Editing a minibinder against a Pseudomonas DUF2591 protein

The starting design was a 66-residue minibinder that laid two helices against a DUF2591 domain-containing protein from Pseudomonas. All structures and binding outcomes here are a model's predictions rather than measurements.

Target sequence: MNRLVSVRTEELTGPALDWAINAIEGDQQPGTGQLQLFALPDAEQLITKYGVWVDVGHRHTWLADATKDPFNRQHGETRTIAVFRAVVFAKRGAAMKVPAELIQQ

Starting design: MTEEERKEEERKEIMEDFHRKAAKLNSLIAELQSISEDDENFESILLDIMHTILTIIDILDDYLEV

Modelled complex:
């Protein structure tokens, strides 16, 4: 049984974040679900697809925004984490339900 | 090194980040001023300016907390 838990988008990382991106990309291509499950898109694909703003922050951080509202920008330890969180925020908001077994921090 | 000497060095590092972002902001403002509001890049430059300002605010908040 796959229990879902709510996680703040700013805290998504690792497998939970990867799962969240796969879920979002799968929802946008119903009827092609098998293709969506074979590959996690990389950050550059998502940047192009959603017009994501990306820059370095300060103190070894990355910043990204996919909403065209700078107050919604997300941060991450890597460019990929920031971009993934920005897409999750734009599509699902400040929190998302993810399988509990993926929260292994 | 004393606690105050450590804080002063951290503040100097934060101000280096500030100067880099301030330089970026100056360039973006000049670029925005050089184009028409109808330019296809106008919105992206405007948003980049807004983001850069917010990053500068974060840097200055960090400075004040040292």
């Amino acid at each position: 049984m796959n229990r879902l838990v709510s996680v703040r988008t700013e805290e998504l990382t690792g497998p939970a974040l990867d799962w969240a991106i796969n879920a979002i990309e799968g929802d946008q291509q119903p009827g092609t679900g098998q293709l969506q499950l074979f590959a996690l898109p990389d950050a550059e694909q998502l940047i192009t697809k959603y017009g994501v703003w990306v820059d370095v922050g300060h103190r070894h951080t990355w910043l990204a925004d996919a909403t065209k509202d700078p107050f919604n920008r997300q941060h991450g330890e890597t460019r990929t984490i920031a971009v993934f969180r920005a897409v999750v925020f734009a599509k699902r908001g400040a929190a998302m339900k993810v399988p509990a077994e993926l929260i292994q921090q | 090194m004393t606690e105050e000497e450590r804080k002063e060095e951290e503040r100097k590092e934060i101000m280096e980040d500030f100067h880099r972002k301030a330089a970026k902001l100056n360039s973006l403002i000049a670029e925005l001023q050089s184009i028409s509001e109808d330019d296809e890049n106008f919105e992206s430059i405007l948003l980049d300016i807004m983001h850069t300002i917010l990053t500068i605010i974060d840097i200055l908040d960090d400075y004040l907390e040292v």

Helix 1 reached the target's D55, V56, H58 and R59 through charged side chains. Helix 2 covered more ground, running from target W53 and the helical P70 and F71, past the loop residue R73, to H58 and R59. Each trial was made on the best design so far, called the baseline.

The first trial made I59->H in helix 2, where the isoleucine lay against target H58. The edit was predicted to be tolerated, with no real gain, and was not kept. The histidine also rested on H58, apparently an adequate substitute, and binder E65 picked up a salt bridge to target R59.

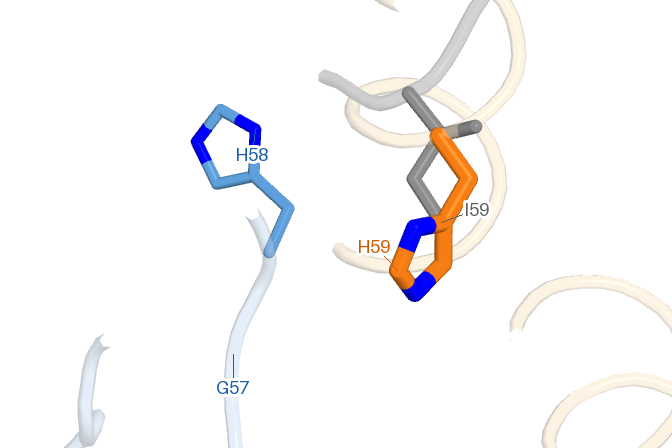
I59->H beside target G57 and H58, with the old side chain gray, the new one orange and target residues blue. Here and below, any dashes link polar atoms that lie close in one sampled model; the text goes by what most predictions agree on, which may be fewer bonds.

D48->M replaced a helix 2 aspartate that hydrogen-bonded to target W53. The design ranked about the same, so the aspartate stayed. Methionine only grazed W53, while binder H51 traded a hydrogen bond to target D65 for one to R73. The bond to W53 therefore seemed dispensable.

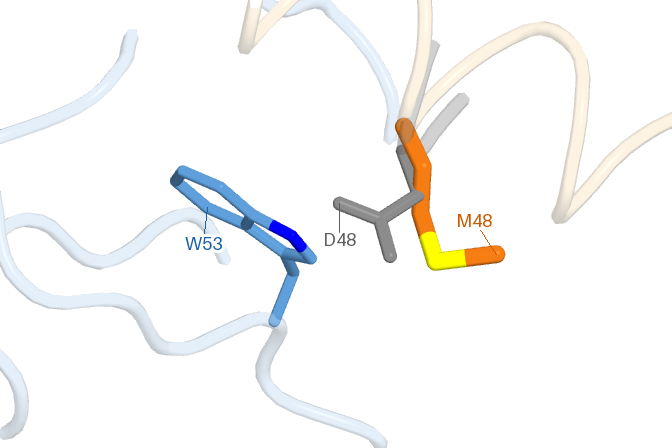
D48->M next to target W53.

H51->L changed the middle of helix 2, where the histidine sat among target W53, D65, P70 and R73, with a hydrogen bond to D65 and a backbone hydrogen bond to R73. This design ranked lower and was dropped. Leucine still touched W53, P70 and R73 but made neither bond, and binder T55 lost its own bond to R73. This partly polar site probably needed more than hydrophobic bulk.

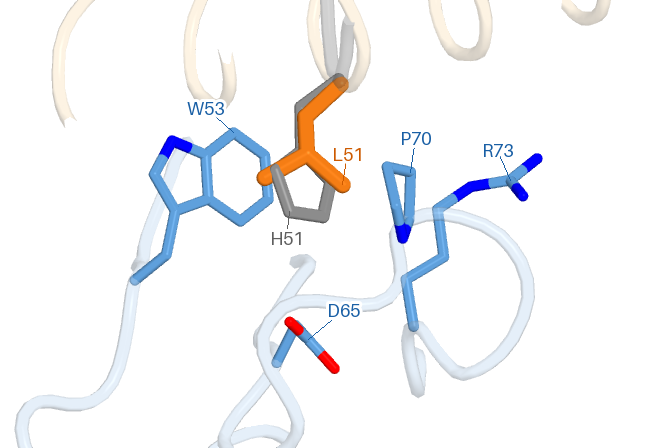
H51->L among target W53, D65, P70 and R73.

D58->E lengthened a helix 2 acid that formed a salt bridge with target R73. It was predicted to be advantageous and entered the baseline. Glutamate kept the bridge and added a hydrogen bond to target H75, plausibly thanks to the reach of its extra methylene. Nearby, binder L54 met R73 and binder H51 swapped its D65 hydrogen bond for one to R73. In helix 1, D17 gained a bond to the backbone of target R59.

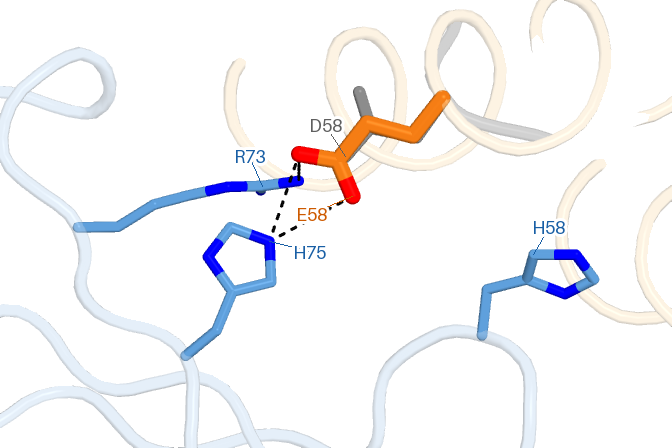
D58->E with target H58, R73 and H75.

In helix 1, E10->L removed a glutamate that leaned on target R59 and paired with its charge. The ranking hardly moved, and the baseline stood. Leucine stayed against the arginine without the salt bridge, suggesting that this ion pair contributed little.

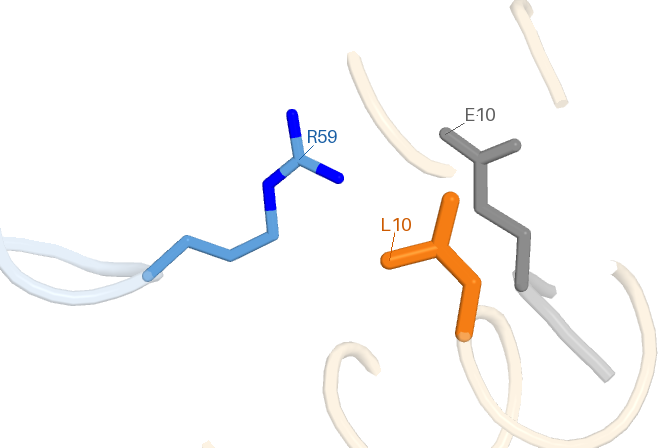
E10->L beside target R59.

H51->V/L54->Y altered both the histidine lodged among target W53, D65, P70 and R73 and the leucine resting on P70, F71 and R73. By the model, the result was far less likely to bind, and it was discarded. The binder could not be placed reliably, so there were no new contacts to interpret, and neither edit could be blamed alone.

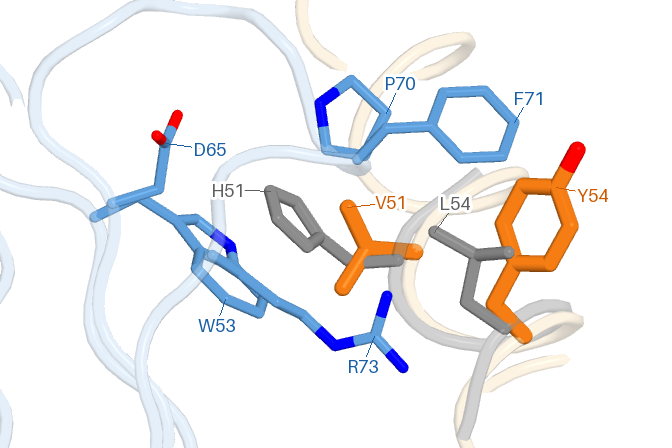
H51->V/L54->Y with target W53, D65, P70, F71 and R73.

K24->M/L54->K replaced a helix 1 lysine paired with target D55, along with that same leucine on P70, F71 and R73. The pair ranked far lower and was rejected. Methionine found no lasting partner, and the new lysine touched P70 and R73 but not F71. Binder D17 and K21 lost their bonds to the target backbone, and binder L47 left P70. A positive charge between a hydrophobic patch and an arginine was a plausible culprit, although the edits were not tested separately.

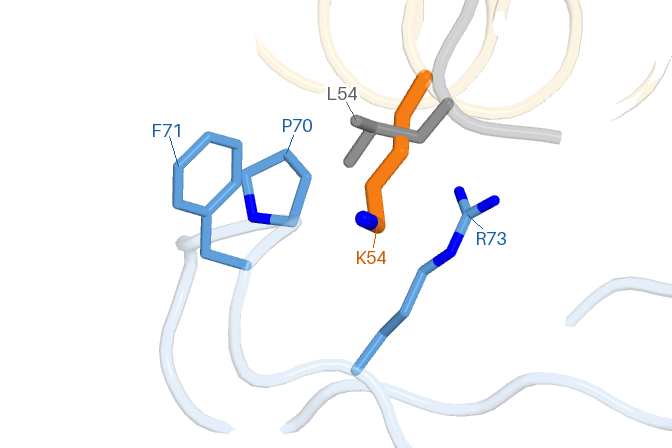
L54->K against target P70, F71 and R73.

L47->P changed a helix 2 leucine that lay on target K68 and P70. The edit was predicted to be damaging, so leucine remained. Proline made no persistent contact with the target and, lacking an amide hydrogen, may also have disturbed the helix.

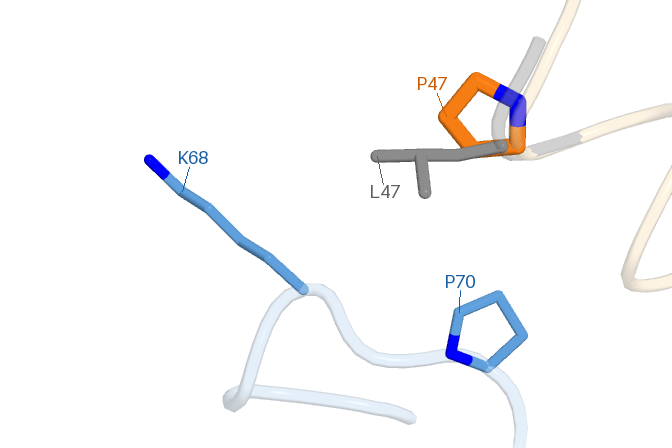
L47->P near target K68 and P70.

T55->D put an acid where a helix 2 threonine hydrogen-bonded to target R73. The design ranked lower and was set aside. The aspartate did form a salt bridge with R73, but binder K21 lost its links to target D55 and V56, and binder D17 its bond to the R59 backbone. The new ion pair may have come at the expense of how helix 1 was seated.

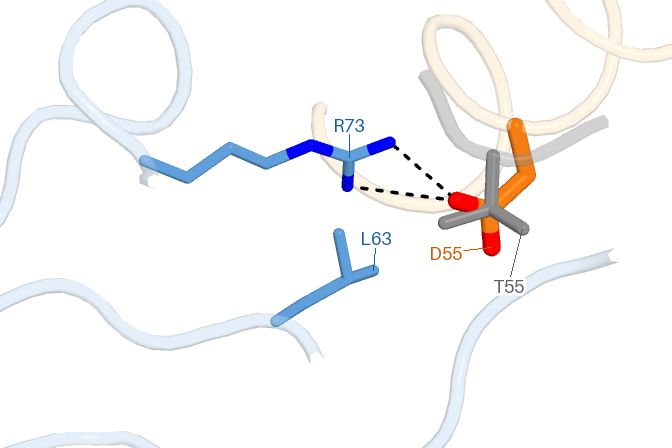
Binder T55->D with target L63 and R73.

E58->L exchanged the glutamate that engaged target R73 and H75 for a hydrophobic residue. The model judged binding less likely, and glutamate was retained. Leucine merely brushed target H58 and R73, and binder L54 came away from R73. Together with the aspartate result, this suggested that both charge and reach mattered here.

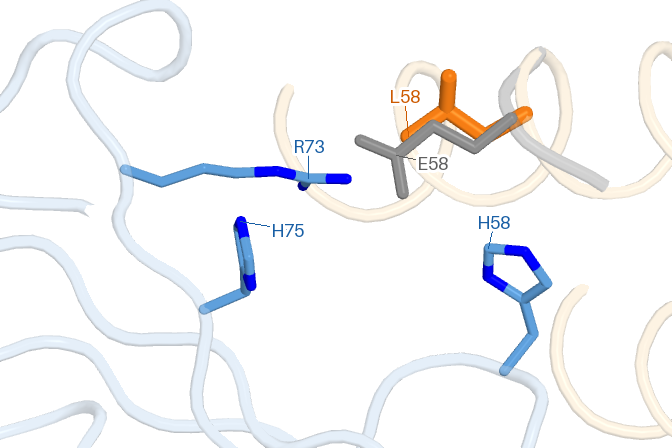
E58->L beside target H58, R73 and H75.

D17->P/L47->A involved both helices. The aspartate had lain against target H58, hydrogen-bonding to it and to the R59 backbone, while the leucine covered K68 and P70. The combination was predicted to be damaging and was not carried forward. Proline only skimmed H58, and alanine scarcely reached P70. Either loss, or a proline within helix 1, could have been responsible.

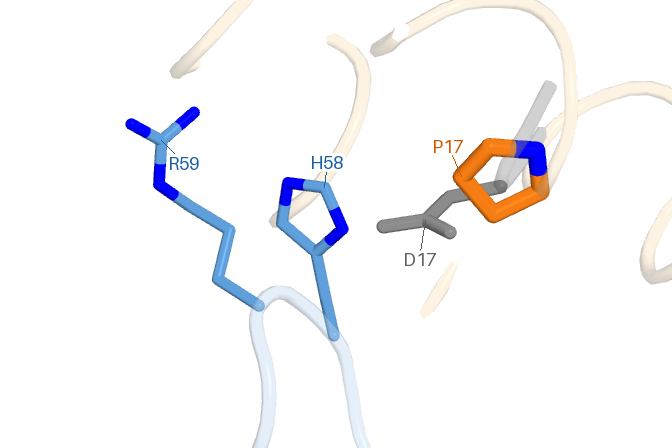
D17->P near target H58 and R59.

I59->R placed a long, positive side chain where the isoleucine met target H58. It ranked far below the baseline, which was unchanged. With no dependable model of the complex, contacts could not explain the drop. Since histidine had been tolerated, arginine's length or its charge near target R59 was a likelier problem than polarity itself.

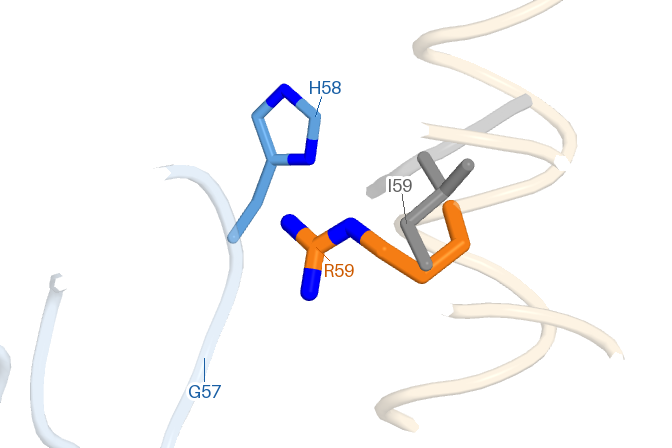
Binder I59->R with target G57 and H58.

K21->F replaced a helix 1 lysine that formed a salt bridge with target D55 and a hydrogen bond to the V56 backbone. This design ranked higher and became the baseline. Phenylalanine gave up both polar links and settled on target G57, while binder T55 gained contact with G57 and H58 and binder H51 left target D65. Glycine leaves a strand's backbone exposed, which probably offered the ring a flat surface to cover.

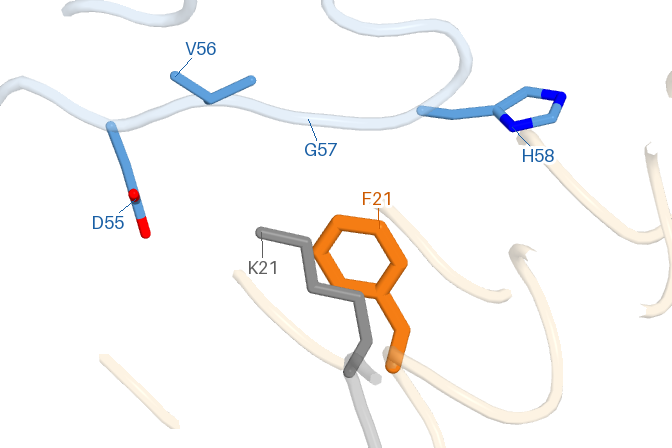
K21->F alongside target D55, V56, G57 and H58.

F21->Y added a hydroxyl to the ring lying on target G57. By the model, this version was less likely to bind, so phenylalanine stayed. Tyrosine hydrogen-bonded to the V56 backbone, as lysine had, but the ring's contact with G57 disappeared, as did those of binder T55 with G57 and H58. Close packing seemed to be worth more here than a hydrogen bond.

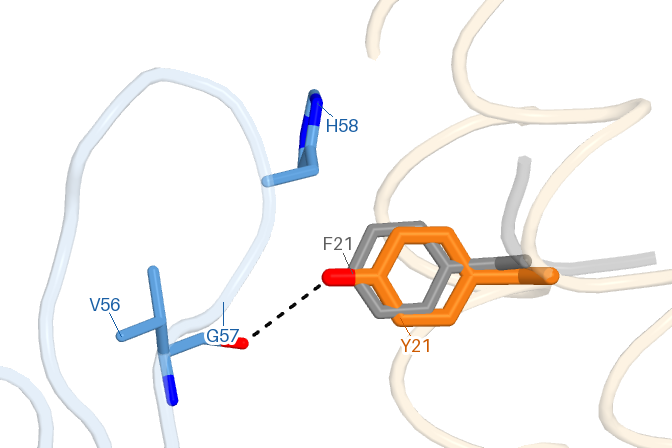
F21->Y by target V56, G57 and H58.

E10->D/E16->K shortened the acid paired with target R59 and reversed the charge of a helix 1 residue with no consistent target contact. The pair was predicted to be advantageous, and both edits were kept. Aspartate preserved the salt bridge and lysine found no regular partner, so the contacts did not explain the gain or show which edit supplied it.

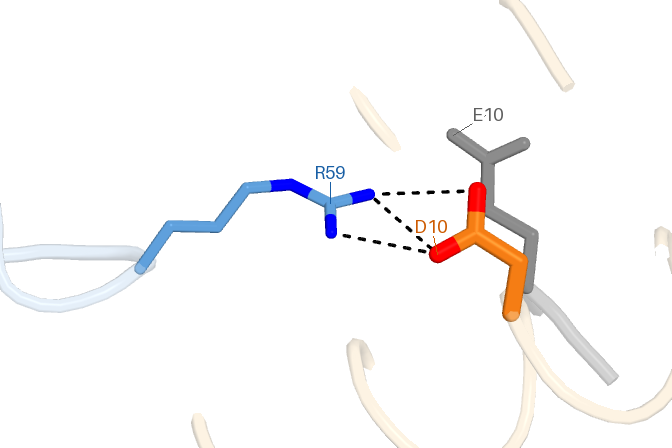
E10->D with target R59.

M50->V put a shorter, branched side chain where a helix 2 methionine touched target P70. It ranked about level with the baseline and was not adopted. Valine also reached P70, so a modest hydrophobic contact appeared sufficient.

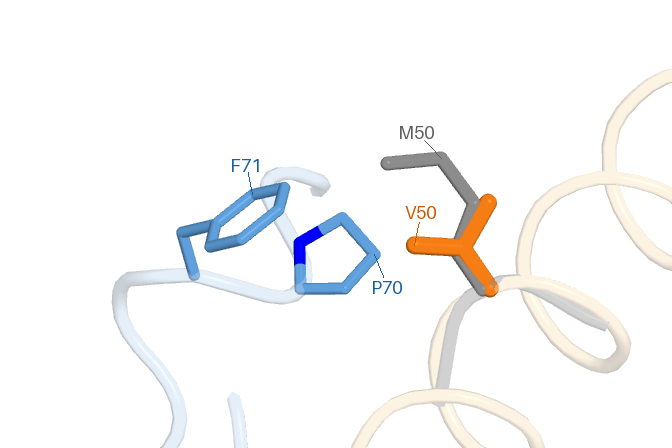
M50->V near target P70 and F71.

The best design overall carried E10->D/E16->K/K21->F/D58->E. It ranked far higher than the start, with a confidently predicted interface.

Final design: MTEEERKEEDRKEIMKDFHRFAAKLNSLIAELQSISEDDENFESILLDIMHTILTIIEILDDYLEV

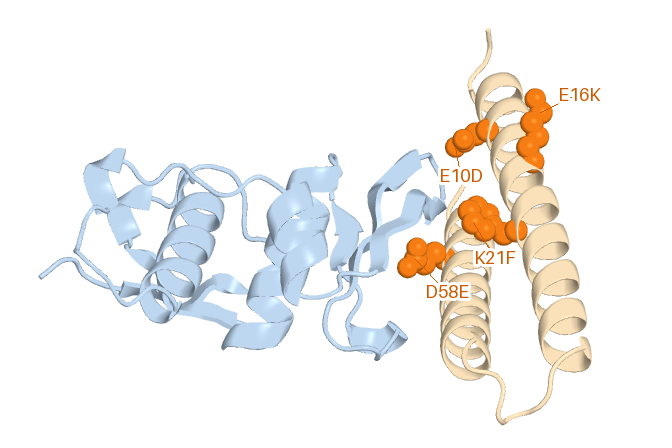
The final complex, with the target pale blue, the binder pale orange and side chains that differ from the start as orange spheres.

Against this target, the predictions favored a helix 2 with histidine at 51 among target W53, P70 and R73, threonine at 55 bonding to R73, and glutamate at 58 spanning R73 and H75. Hydrophobic residues at binder 47, 50 and 54 covered the target's P70 and F71 patch. On helix 1, they favored phenylalanine at 21 over target G57, while acids at binder 10, 17 and, on helix 2, 62 met target H58 and R59. Binder positions 10, 48 and 50 allowed some latitude, and 59 accepted histidine.

The predictions argued against leucine at binder 51 or 58, aspartate at 55, tyrosine at 21, proline at 47 and especially arginine at 59. Proline at 17 and lysine or tyrosine at 54 also looked risky, though each was seen only alongside another edit.